User: I'd like to learn what makes a binder better against the acid stress-induced BolA-like protein IbaG/YrbA from Gammaproteobacteria. Here are the two chains.

Target: MSADEVKALLEQALPDTTFEVEGGGAKFSVRAIGDIFAGKRPVQRQQTIYGVLNDKIASGEIHAVTMALFTPDEWSAQEN
Starting binder: NKKEELLKELEELIEEYQKLFKEQFNIFKEMFKKGPKNKKELMKRMKEQMEAIREQAEKDVEKIIKKLLNQ

Predicted starting complex, target first:
């Protein structure tokens, strides 16, 4: 899969979340910014993303994913 | 106090990563049960995914440790 295909898959499943995806072949890095992460601990946020990608991990189209997952407030706070 | 809160956060983080490792490992375990065509490739994929999770866990643990060192 390409990074653009991974991004499209995530955007379709989670339309209110902003994604940037880097990588290629089968290893990807995902940055996501969305209110869906509010009140979720770090692993719970990752489980949300894995819920979308697990079929591709099982098929071998994705081998590995790293993640940076923020609420909009958390993303804004990084620049201060 | 803040130190106790951070230590509890670290303990919970470790417990949750243990669950995440198990969940992701189970994907590969089910595929091994089905008799994969290429066991070596499946092992490589499993190692790559577990390594990605481990790297993520290290980063999250380091964030909490840095906060603890500032207490």
């Amino acid at each position: 899969m390409s990074a653009d295909e991974v991004k499209a898959l995530l955007e379709q499943a989670l339309p209110d979340t902003t994604f940037e995806v880097e990588g290629g072949g089968a290893k990807f890095s995902v940055r996501a910014i969305g209110d869906i992460f509010a009140g979720k601990r770090p692993v719970q946020r990752q489980q949300t993303i894995y819920g979308v990608l697990n079929d591709k991990i099982a098929s071998g189209e994705i081998h590995a994913v790293t993640m940076a997952l923020f609420t909009p407030d958390e993303w804004s706070a990084q620049e201060n | 106090n803040k130190k106790e809160e951070l230590l509890k956060e670290l303990e919970e983080l470790i417990e949750e990563y243990q669950k995440l490792f198990k969940e992701q490992f189970n994907i590969f375990k089910e595929m091994f049960k089905k008799g994969p065509k290429n066991k070596k490739e499946l092992m490589k994929r499993m190692k790559e995914q577990m390594e990605a999770i481990r790297e993520q866990a290290e980063k999250d643990v380091e964030k909490i440790i840095k906060k603890l060192l500032n207490q």

How does this design sit?

Model: It is a small helical protein that lays two helices on the target. In helix 1, Glu12 and Glu16 form salt bridges with the target's Arg41, Leu13 packs on Pro42, and Tyr17 and Leu20 cover Val43, Gln46 and Tyr50. Further along, Glu23 hydrogen-bonds to Gln47 and Gln24 to Asn54, while Ile27, Phe28 and Met31 lie over Asn54, Ile57 and Ala58. In helix 2, Arg45 hydrogen-bonds to the backbone of Ile57 and Ala58, Glu48 pairs with Lys27, Gln49 meets Tyr50, and Gln56 holds the backbone of Met67. No binding measurements stand behind this discussion; structures and effects alike are computed.

User: Take E23D, E41D and I53K together. The binder's Glu23 hydrogen-bonds to Gln47, while Glu41 and Ile53 only graze His63 and Tyr50. Would this design be predicted to engage the target better than the parent sequence?

Model: No, the parent is predicted to bind much better. Asp23 and Asp41 make no steady contact, though Lys53 now packs on Tyr50. Nearby, Leu20 loses Gln46 and Tyr50, and Gln24 loses Tyr50. Asp23 is perhaps too short to reach Gln47, but the three mutations can't be separated.

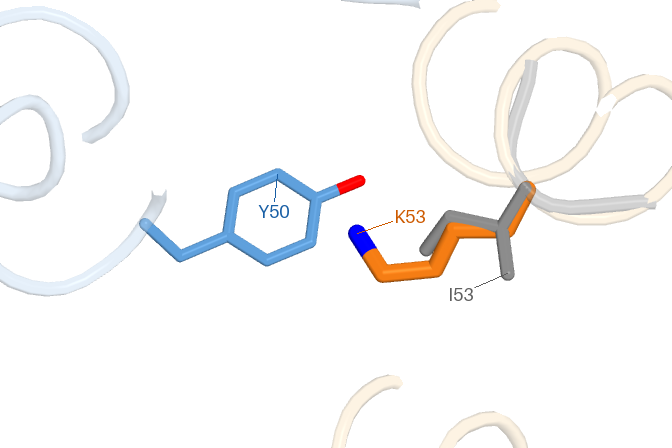
Close-up of I53K beside the target's Tyr50, with the old side chain gray, the new one orange and the target residue blue. Dashes in these pictures mark polar contacts in a single prediction; a bond that most other predictions lack is treated as absent in the text.

User: From the same parent, what about E16D, Y17K and E48A? Glu16 pairs with Arg41 and packs on Val43, Tyr17 packs on Val43 and Gln46 and hydrogen-bonds to Gln46, and Glu48 pairs with Lys27. Is this a predicted downgrade?

Model: Yes, a large one. The model finds no settled way for this design to dock, so there are no new contacts to read. One likely contributor is Ala48, which has no charge to offer Lys27.

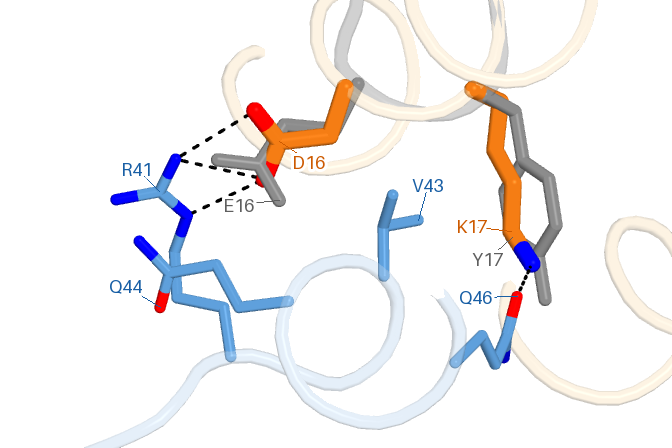
Close-up of E16D and Y17K with the target's Arg41, Val43, Gln44 and Gln46.

User: The parent is still the starting design, then. What is the predicted net effect of E12Q, R45K and E55R? Glu12 pairs with Arg41, Arg45 holds the backbone of Ile57 and Ala58 and packs on Gly60 and His63, and Glu55 just brushes Thr66.

Model: A net loss in predicted binding, plain rather than large. Gln12 still packs on Arg41 but, being neutral, gives up the salt bridge. Lys45 packs on His63 and hydrogen-bonds only to the backbone of Gly60. Arg55 touches nothing steadily. The weaker hold at positions 12 and 45 may explain the loss.

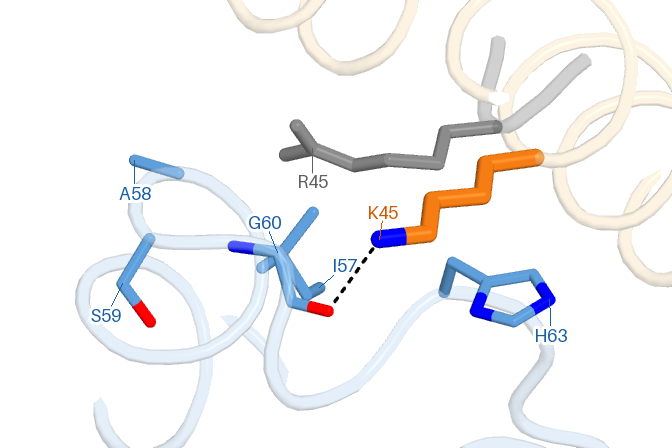
Close-up of R45K with the target's Ile57, Ala58, Ser59, Gly60 and His63.

User: Again from the starting design: E12D, Y17F and L20A. Those residues meet Arg41, then Val43 and Gln46, then Val43, Gln46 and Tyr50. Where would this design stand relative to the parent sequence?

Model: Far behind it, by prediction. Asp12 hardly reaches Arg41, Phe17 has no steady contact, and Ala20 packs only on Gln47. Alanine's small side chain probably leaves the surface around Val43 and Tyr50 poorly covered, though the other two mutations may share the blame.

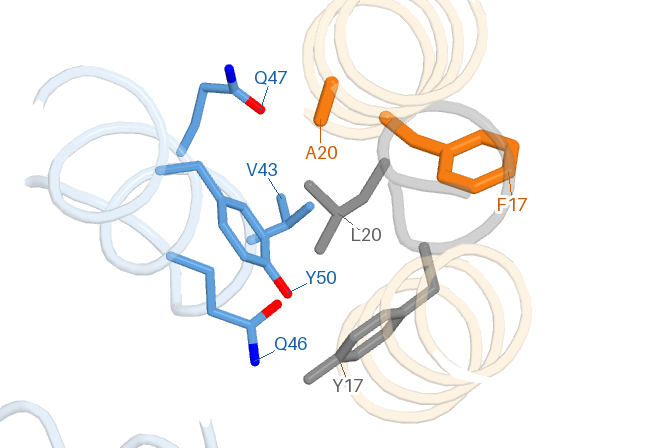
Close-up of Y17F and L20A with the target's Val43, Gln46, Gln47 and Tyr50.

User: With the parent unchanged, consider E12R, E16A and E55D. Both Glu12 and Glu16 pair with Arg41, and Glu55 barely meets Thr66. What outcome would you anticipate?

Model: A steep decline in predicted binding, with no dependable docked arrangement. The set removes both acids facing Arg41 and puts a positive charge at position 12, so repulsion between like charges is a reasonable suspicion.

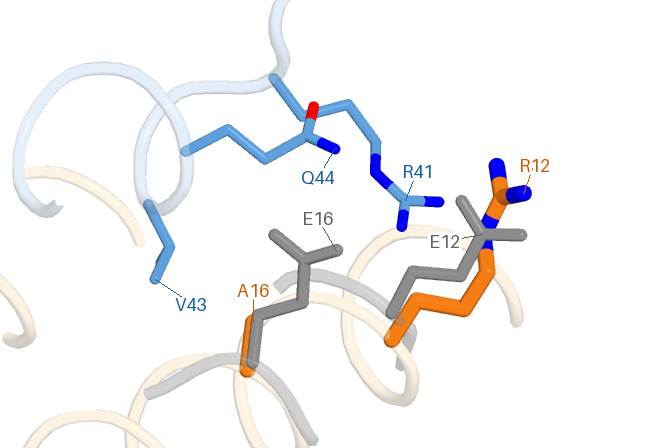
Close-up of E12R and E16A with the target's Arg41, Val43 and Gln44.

User: Still from the starting design, try E16D, Q24R and Q56N. Glu16 pairs with Arg41, Gln24 packs on Tyr50 and hydrogen-bonds to Asn54, and Gln56 packs on Met67 and bonds to its backbone. Is it predicted to bind more tightly or more loosely?

Model: More tightly, so all three mutations enter the parent sequence. Asp16 keeps the salt bridge and Val43, and Arg24 keeps Asn54 but not Tyr50. Asn56 keeps the Met67 backbone bond and now packs on Gln46 and Thr66. Glu12 loses its salt bridge. The better fit of Asn56 may help, but no single mutation can be credited.

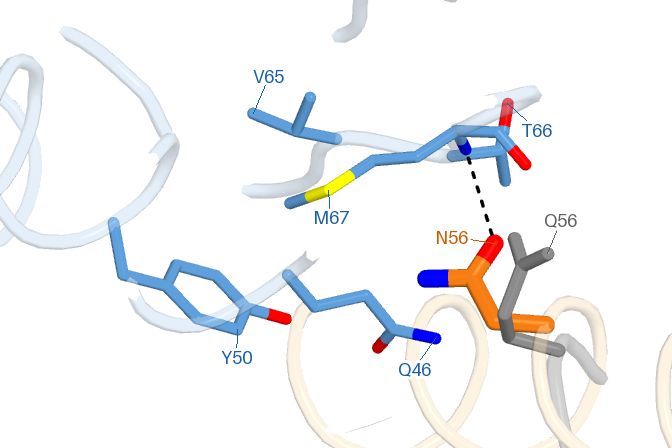
Close-up of Q56N with the target's Gln46, Tyr50, Val65, Thr66 and Met67.

User: On that new parent, consider R45F, E48D and K59R. Arg45 holds the Ile57 and Ala58 backbone, Glu48 pairs with Lys27 and contacts His63, and Lys59 bonds to the Met67 backbone. Would this design be preferred?

Model: No, the parent is predicted to bind better. Asp48 and Arg59 keep their predecessors' contacts. Phe45 packs on Ile57 and His63 but loses the backbone hydrogen bonds, which its nonpolar side chain cannot make. That is the likeliest cause.

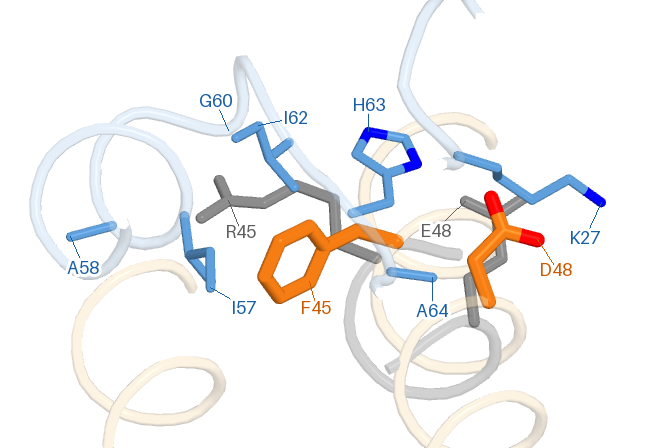
Close-up of R45F and E48D with the target's Lys27, Ile57, Ala58, Gly60, Ile62, His63 and Ala64.

User: So those are dropped. Next, D16Q, N56M and D60V: Asp16 pairs with Arg41, Asn56 holds the Met67 backbone, and Asp60, late in helix 2, packs on Pro42. A predicted downgrade?

Model: Yes, a plain one. Gln16 packs on Arg41 and Val43 without a salt bridge, although Glu12 regains one. Met56 packs on Gln46, Thr66 and Met67 but drops the hydrogen bond, and Val60 still meets Pro42. Giving up polar bonds for greasy contact seems a poor trade here.

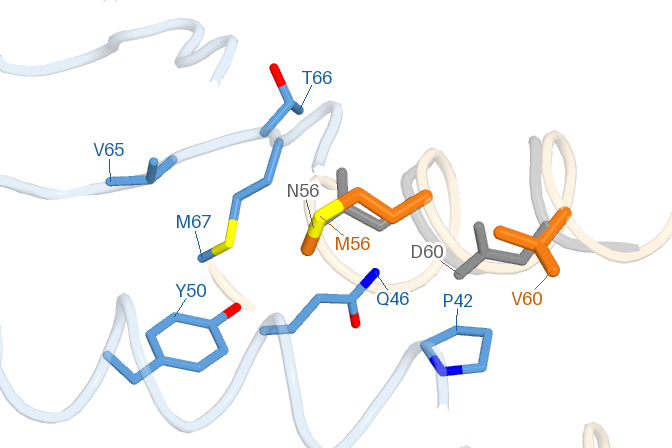
Close-up of N56M and D60V with the target's Pro42, Gln46, Tyr50, Val65, Thr66 and Met67.

User: Same parent, now with E23L, R45K and E48K. Glu23 bonds to Gln47, Arg45 to the Ile57 and Ala58 backbone, and Glu48 pairs with Lys27. What is the net effect?

Model: A large net loss in predicted binding; the model commits to no docked position. Lys48 would put a positive charge where the parent answers Lys27 with a negative one, a probable source of trouble.

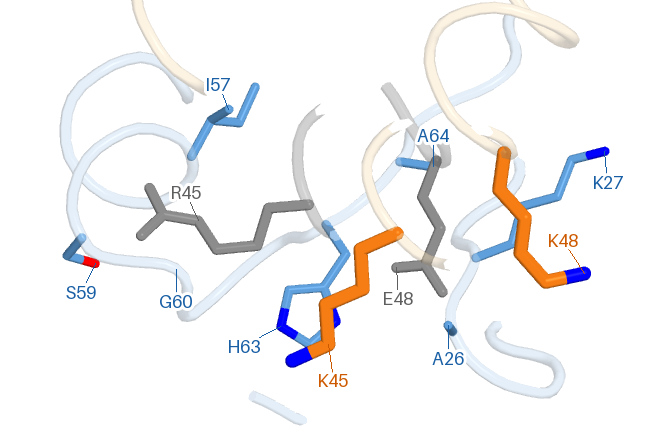
Close-up of R45K and E48K with the target's Ala26, Lys27, Ile57, Ser59, Gly60, His63 and Ala64.

User: Keeping that parent, take F25A, Q49H and K59R. Phe25 has no steady contact, Gln49 now only skims Ile57, His63 and Ala64, and Lys59 bonds to the Met67 backbone. Where does this design stand?

Model: Ahead of the parent, by prediction, so these three mutations are carried forward too. His49 packs on Tyr50 and Ile57, its side chain bonds to the backbone of His63, and the two backbones also bond. Arg59 keeps the Met67 bond, and Ala25 touches nothing. An aromatic, polar side chain at position 49 plausibly helps, though it was not tested alone.

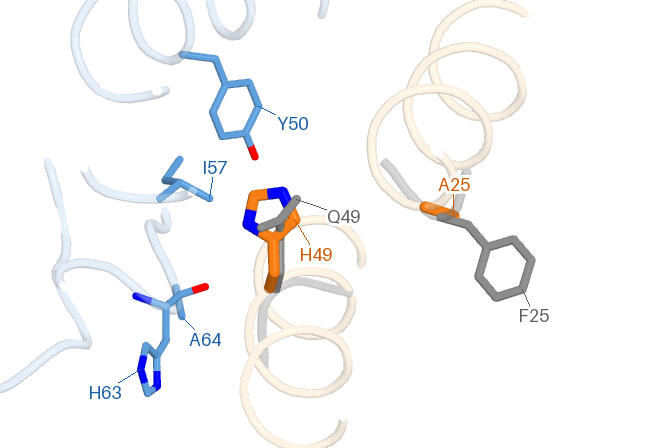
Close-up of F25A and Q49H with the target's Tyr50, Ile57, His63 and Ala64.

User: From this updated parent, what would you anticipate for Y17R, L20G and E48D? Tyr17 packs on Val43 and Gln46, Leu20 on Val43 and Tyr50, and Glu48 pairs with Lys27.

Model: A severe decline in predicted binding, with no reliable docking. Gly20 has no side chain to cover Val43 and Tyr50, a likely weakness. Asp48 kept its contacts in an earlier design, so it is a less obvious suspect, but it isn't cleared.

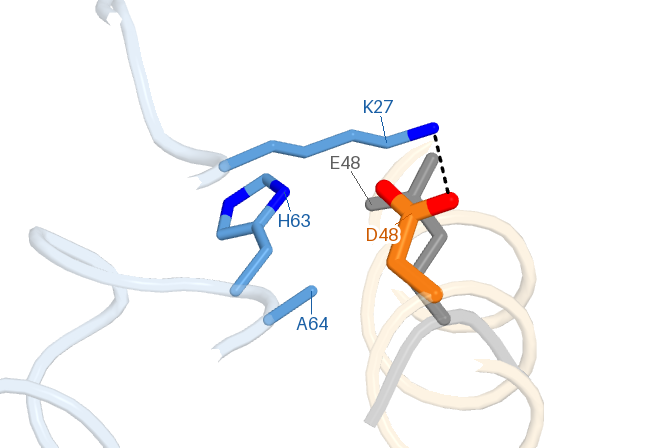
Close-up of E48D with the target's Lys27, His63 and Ala64.

User: The parent holds. Does the design with D16N, E41D and R45E bind more tightly or more loosely? Asp16 pairs with Arg41, Glu41 brushes His63, and Arg45 holds the Ile57 and Ala58 backbone.

Model: Much more loosely, by prediction. Asn16 keeps Val43 but loses the salt bridge, though Glu12 picks one up. Asp41 has no steady contact. Glu45 packs on His63 alone, and His49 loses its backbone-to-backbone bond. Reversing the charge at 45 probably hurts, given the lost bonds.

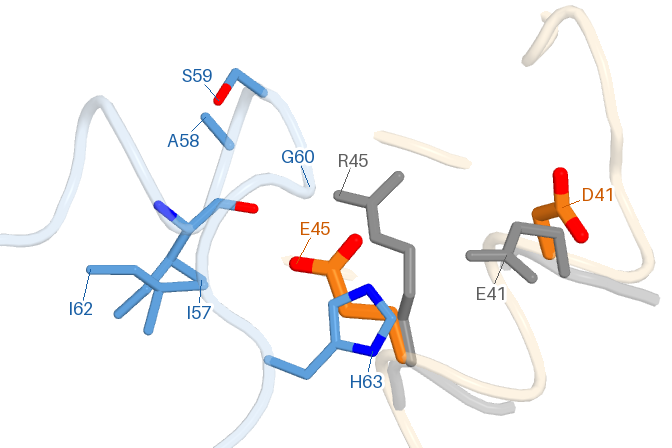
Close-up of E41D and R45E with the target's Ile57, Ala58, Ser59, Gly60, Ile62 and His63.

User: Try H49F, N56T and D60N on the same parent. His49 packs on Tyr50 and Ile57 and bonds to His63, Asn56 holds the Met67 backbone, and Asp60 packs on Pro42. Would this be preferred?

Model: No, the parent is predicted to bind better. Phe49 packs on Tyr50, Ile57 and His63 and keeps the backbone-to-backbone bond, but its side chain cannot hydrogen-bond. Thr56 keeps its bond to Met67, while Asn60 hardly meets Pro42. The lost side-chain bond at 49 may matter.

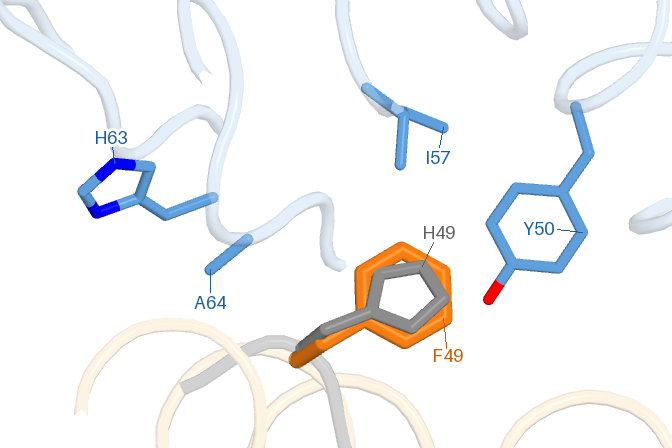
Close-up of H49F with the target's Tyr50, Ile57, His63 and Ala64.

User: Parent unchanged, then. Are E23Y, R24L and N56D together a predicted downgrade? Glu23 bonds to Gln47, Arg24 to Asn54 while packing on Tyr50, and Asn56 to the Met67 backbone.

Model: Yes, a large one, and the predicted placement is too uncertain to interpret. Leu24 cannot replace the hydrogen bond to Asn54, which may be part of the problem.

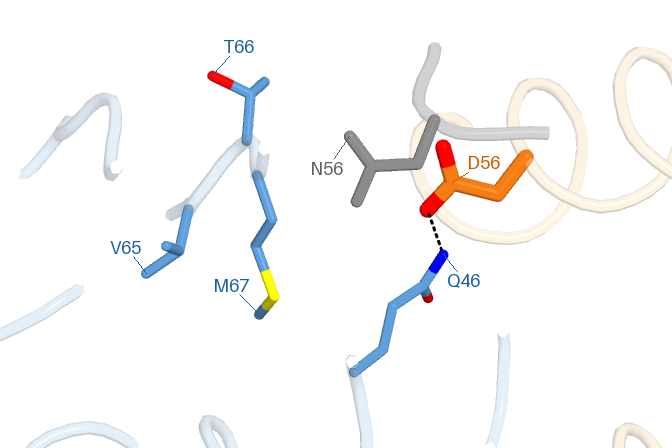
Close-up of N56D with the target's Gln46, Val65, Thr66 and Met67.

User: Once more from that parent: L20A, E23N and A52L. Leu20 packs on Val43 and Tyr50, Glu23 bonds to Gln47, and Ala52 sits against Ala64 and Val65. What is the net effect?

Model: A heavy net loss in predicted binding, again without a trustworthy complex. Ala20 offers less nonpolar surface, and Leu52 is bulkier where a small residue sat; either could contribute.

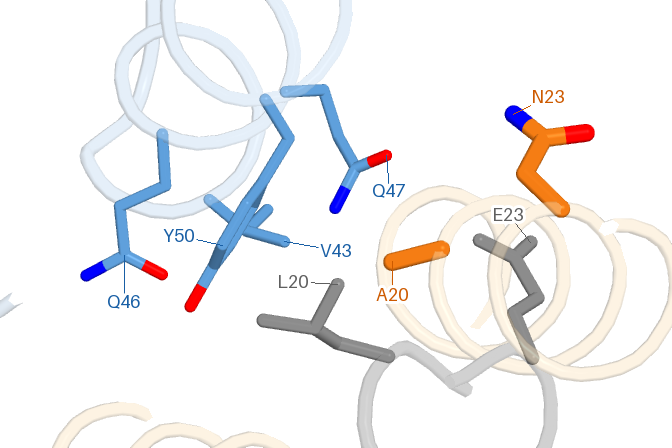
Close-up of L20A and E23N with the target's Val43, Gln46, Gln47 and Tyr50.

User: And D16N, E55M and D60P on the unchanged parent? Asp16 pairs with Arg41, Glu55 packs on Thr66, and Asp60 on Pro42. Where does that stand?

Model: Far behind the parent, by prediction, with its docking unresolved. Proline generally disrupts helices, so Pro60 is a fair suspect, alongside the loss of charge at 16.

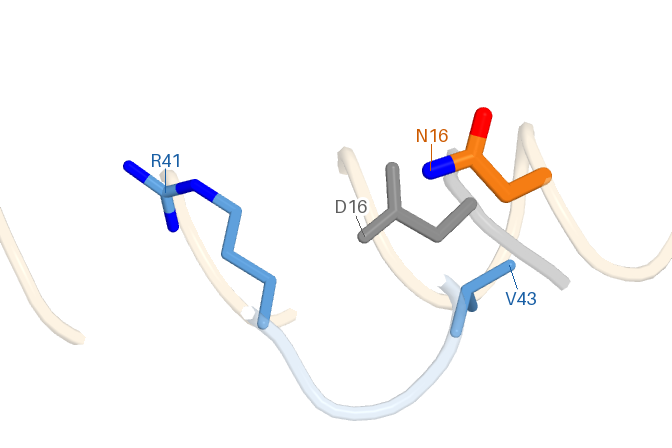
Close-up of D16N with the target's Arg41 and Val43.

User: Next, Y17H, K19N and I53V. Tyr17 packs on Val43 and Gln46 and bonds to Gln46, Lys19 touches nothing steadily, and Ile53 just grazes Tyr50. What would you anticipate?

Model: An improvement in predicted binding, so the parent takes on all three. The contacts don't explain it well: His17 keeps only Val43, Asn19 remains free, and Val53 still just grazes Tyr50. Asn56 gains a bond to the Val65 backbone, but His49 loses its backbone-to-backbone bond.

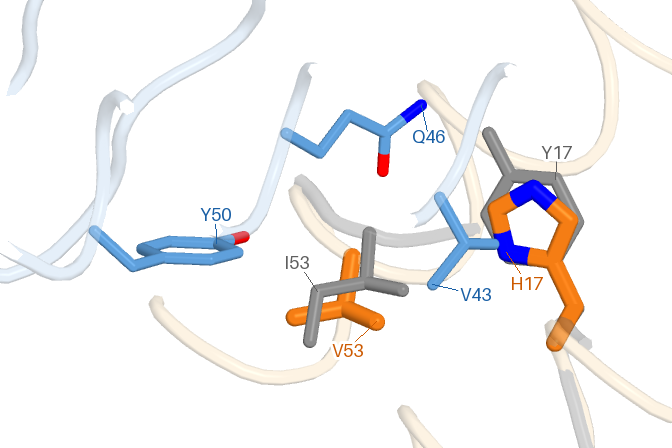
Close-up of Y17H and I53V with the target's Val43, Gln46 and Tyr50.

User: On this latest parent, do R24S, H49Y and N56H tighten or loosen binding? Arg24 packs on Tyr50 and bonds to Asn54, His49 bonds to the His63 backbone, and Asn56 to the backbone of Val65 and Met67.

Model: They loosen it greatly, by prediction. Ser24 has no steady contact, probably because it is so short. Tyr49 keeps Tyr50 and Ile57 but not the His63 bond. His56 packs on Gln46, Thr66 and Met67, yet bonds only to the Met67 backbone. A new salt bridge from Lys34 to Asp55 doesn't make up for this.

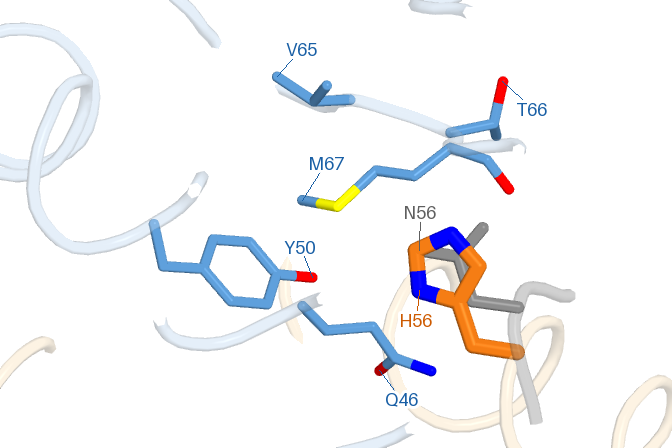
Close-up of N56H with the target's Gln46, Tyr50, Val65, Thr66 and Met67.

User: Finally, D16G, L20F and R24V on that same parent. Asp16 pairs with Arg41, Leu20 packs on Val43 and Tyr50, and Arg24 bonds to Asn54. Would this design be preferred?

Model: No, the parent is predicted to bind far better, and this design has no firm docked pose. Gly16 and Val24 cannot supply the salt bridge or the hydrogen bond, a likely handicap. Whether Phe20 also hurts can't be isolated.

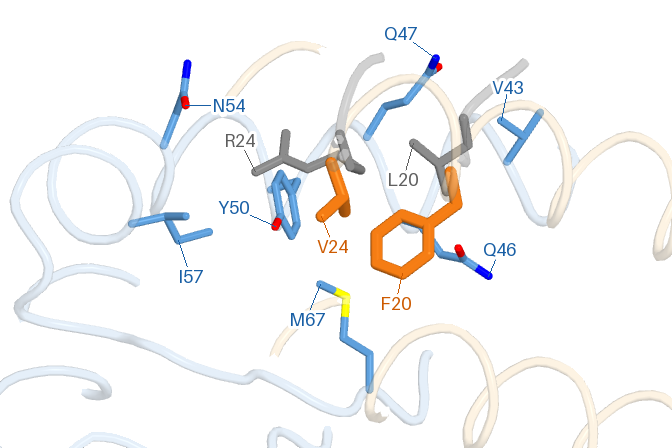
Close-up of L20F and R24V with the target's Val43, Gln46, Gln47, Tyr50, Asn54, Ile57 and Met67.

User: Which sequence is best overall, and what does this target want from a binder?

Model: The best is the parent carrying E16D, Y17H, K19N, Q24R, F25A, Q49H, I53V, Q56N and K59R, with a large predicted gain over the start.

Final binder: NKKEELLKELEELIEDHQNLFKERANIFKEMFKKGPKNKKELMKRMKEHMEAVRENAERDVEKIIKKLLNQ

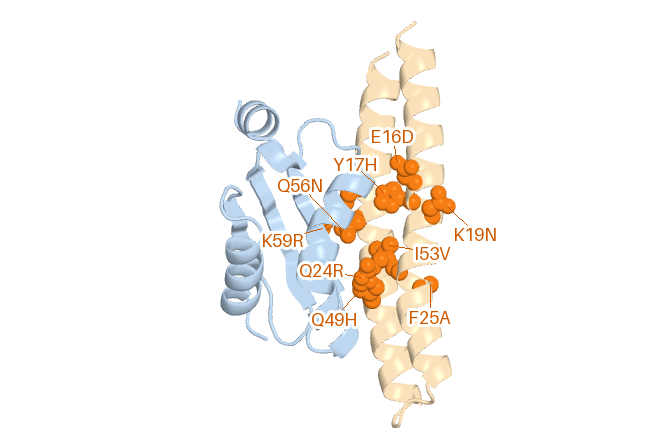
The whole final complex, with the target pale blue, the binder pale orange and the side chains that differ from the start shown as orange spheres.

In helix 1, the predictions favor an acid at 16 for Arg41; every neutral replacement came in a losing set. They favor leucine at 20 over Val43 and Tyr50, since alanine, glycine and phenylalanine all appeared in large losses. Glu23, facing Gln47, also went unreplaced, and position 24 favors a long polar side chain that reaches Asn54. Position 17 is less clear: histidine came with a gain, but its contacts don't say why.

In helix 2, they favor arginine at 45 for the backbone of Ile57 and Ala58, and an acid at 48 for Lys27. Histidine suits 49, where it both packs and hydrogen-bonds; phenylalanine and tyrosine lost that side-chain bond. Asparagine suits 56, beside Val65 and Met67. Lysine or arginine at 59 can hold the Met67 backbone, and Asp60 is best kept near Pro42 and Gln46.

What to avoid is positive charge facing Arg41 or Lys27, small residues at 20, and nonpolar side chains where the parent hydrogen-bonds. Because mutations always came in threes, these are leanings drawn from predictions, not isolated effects.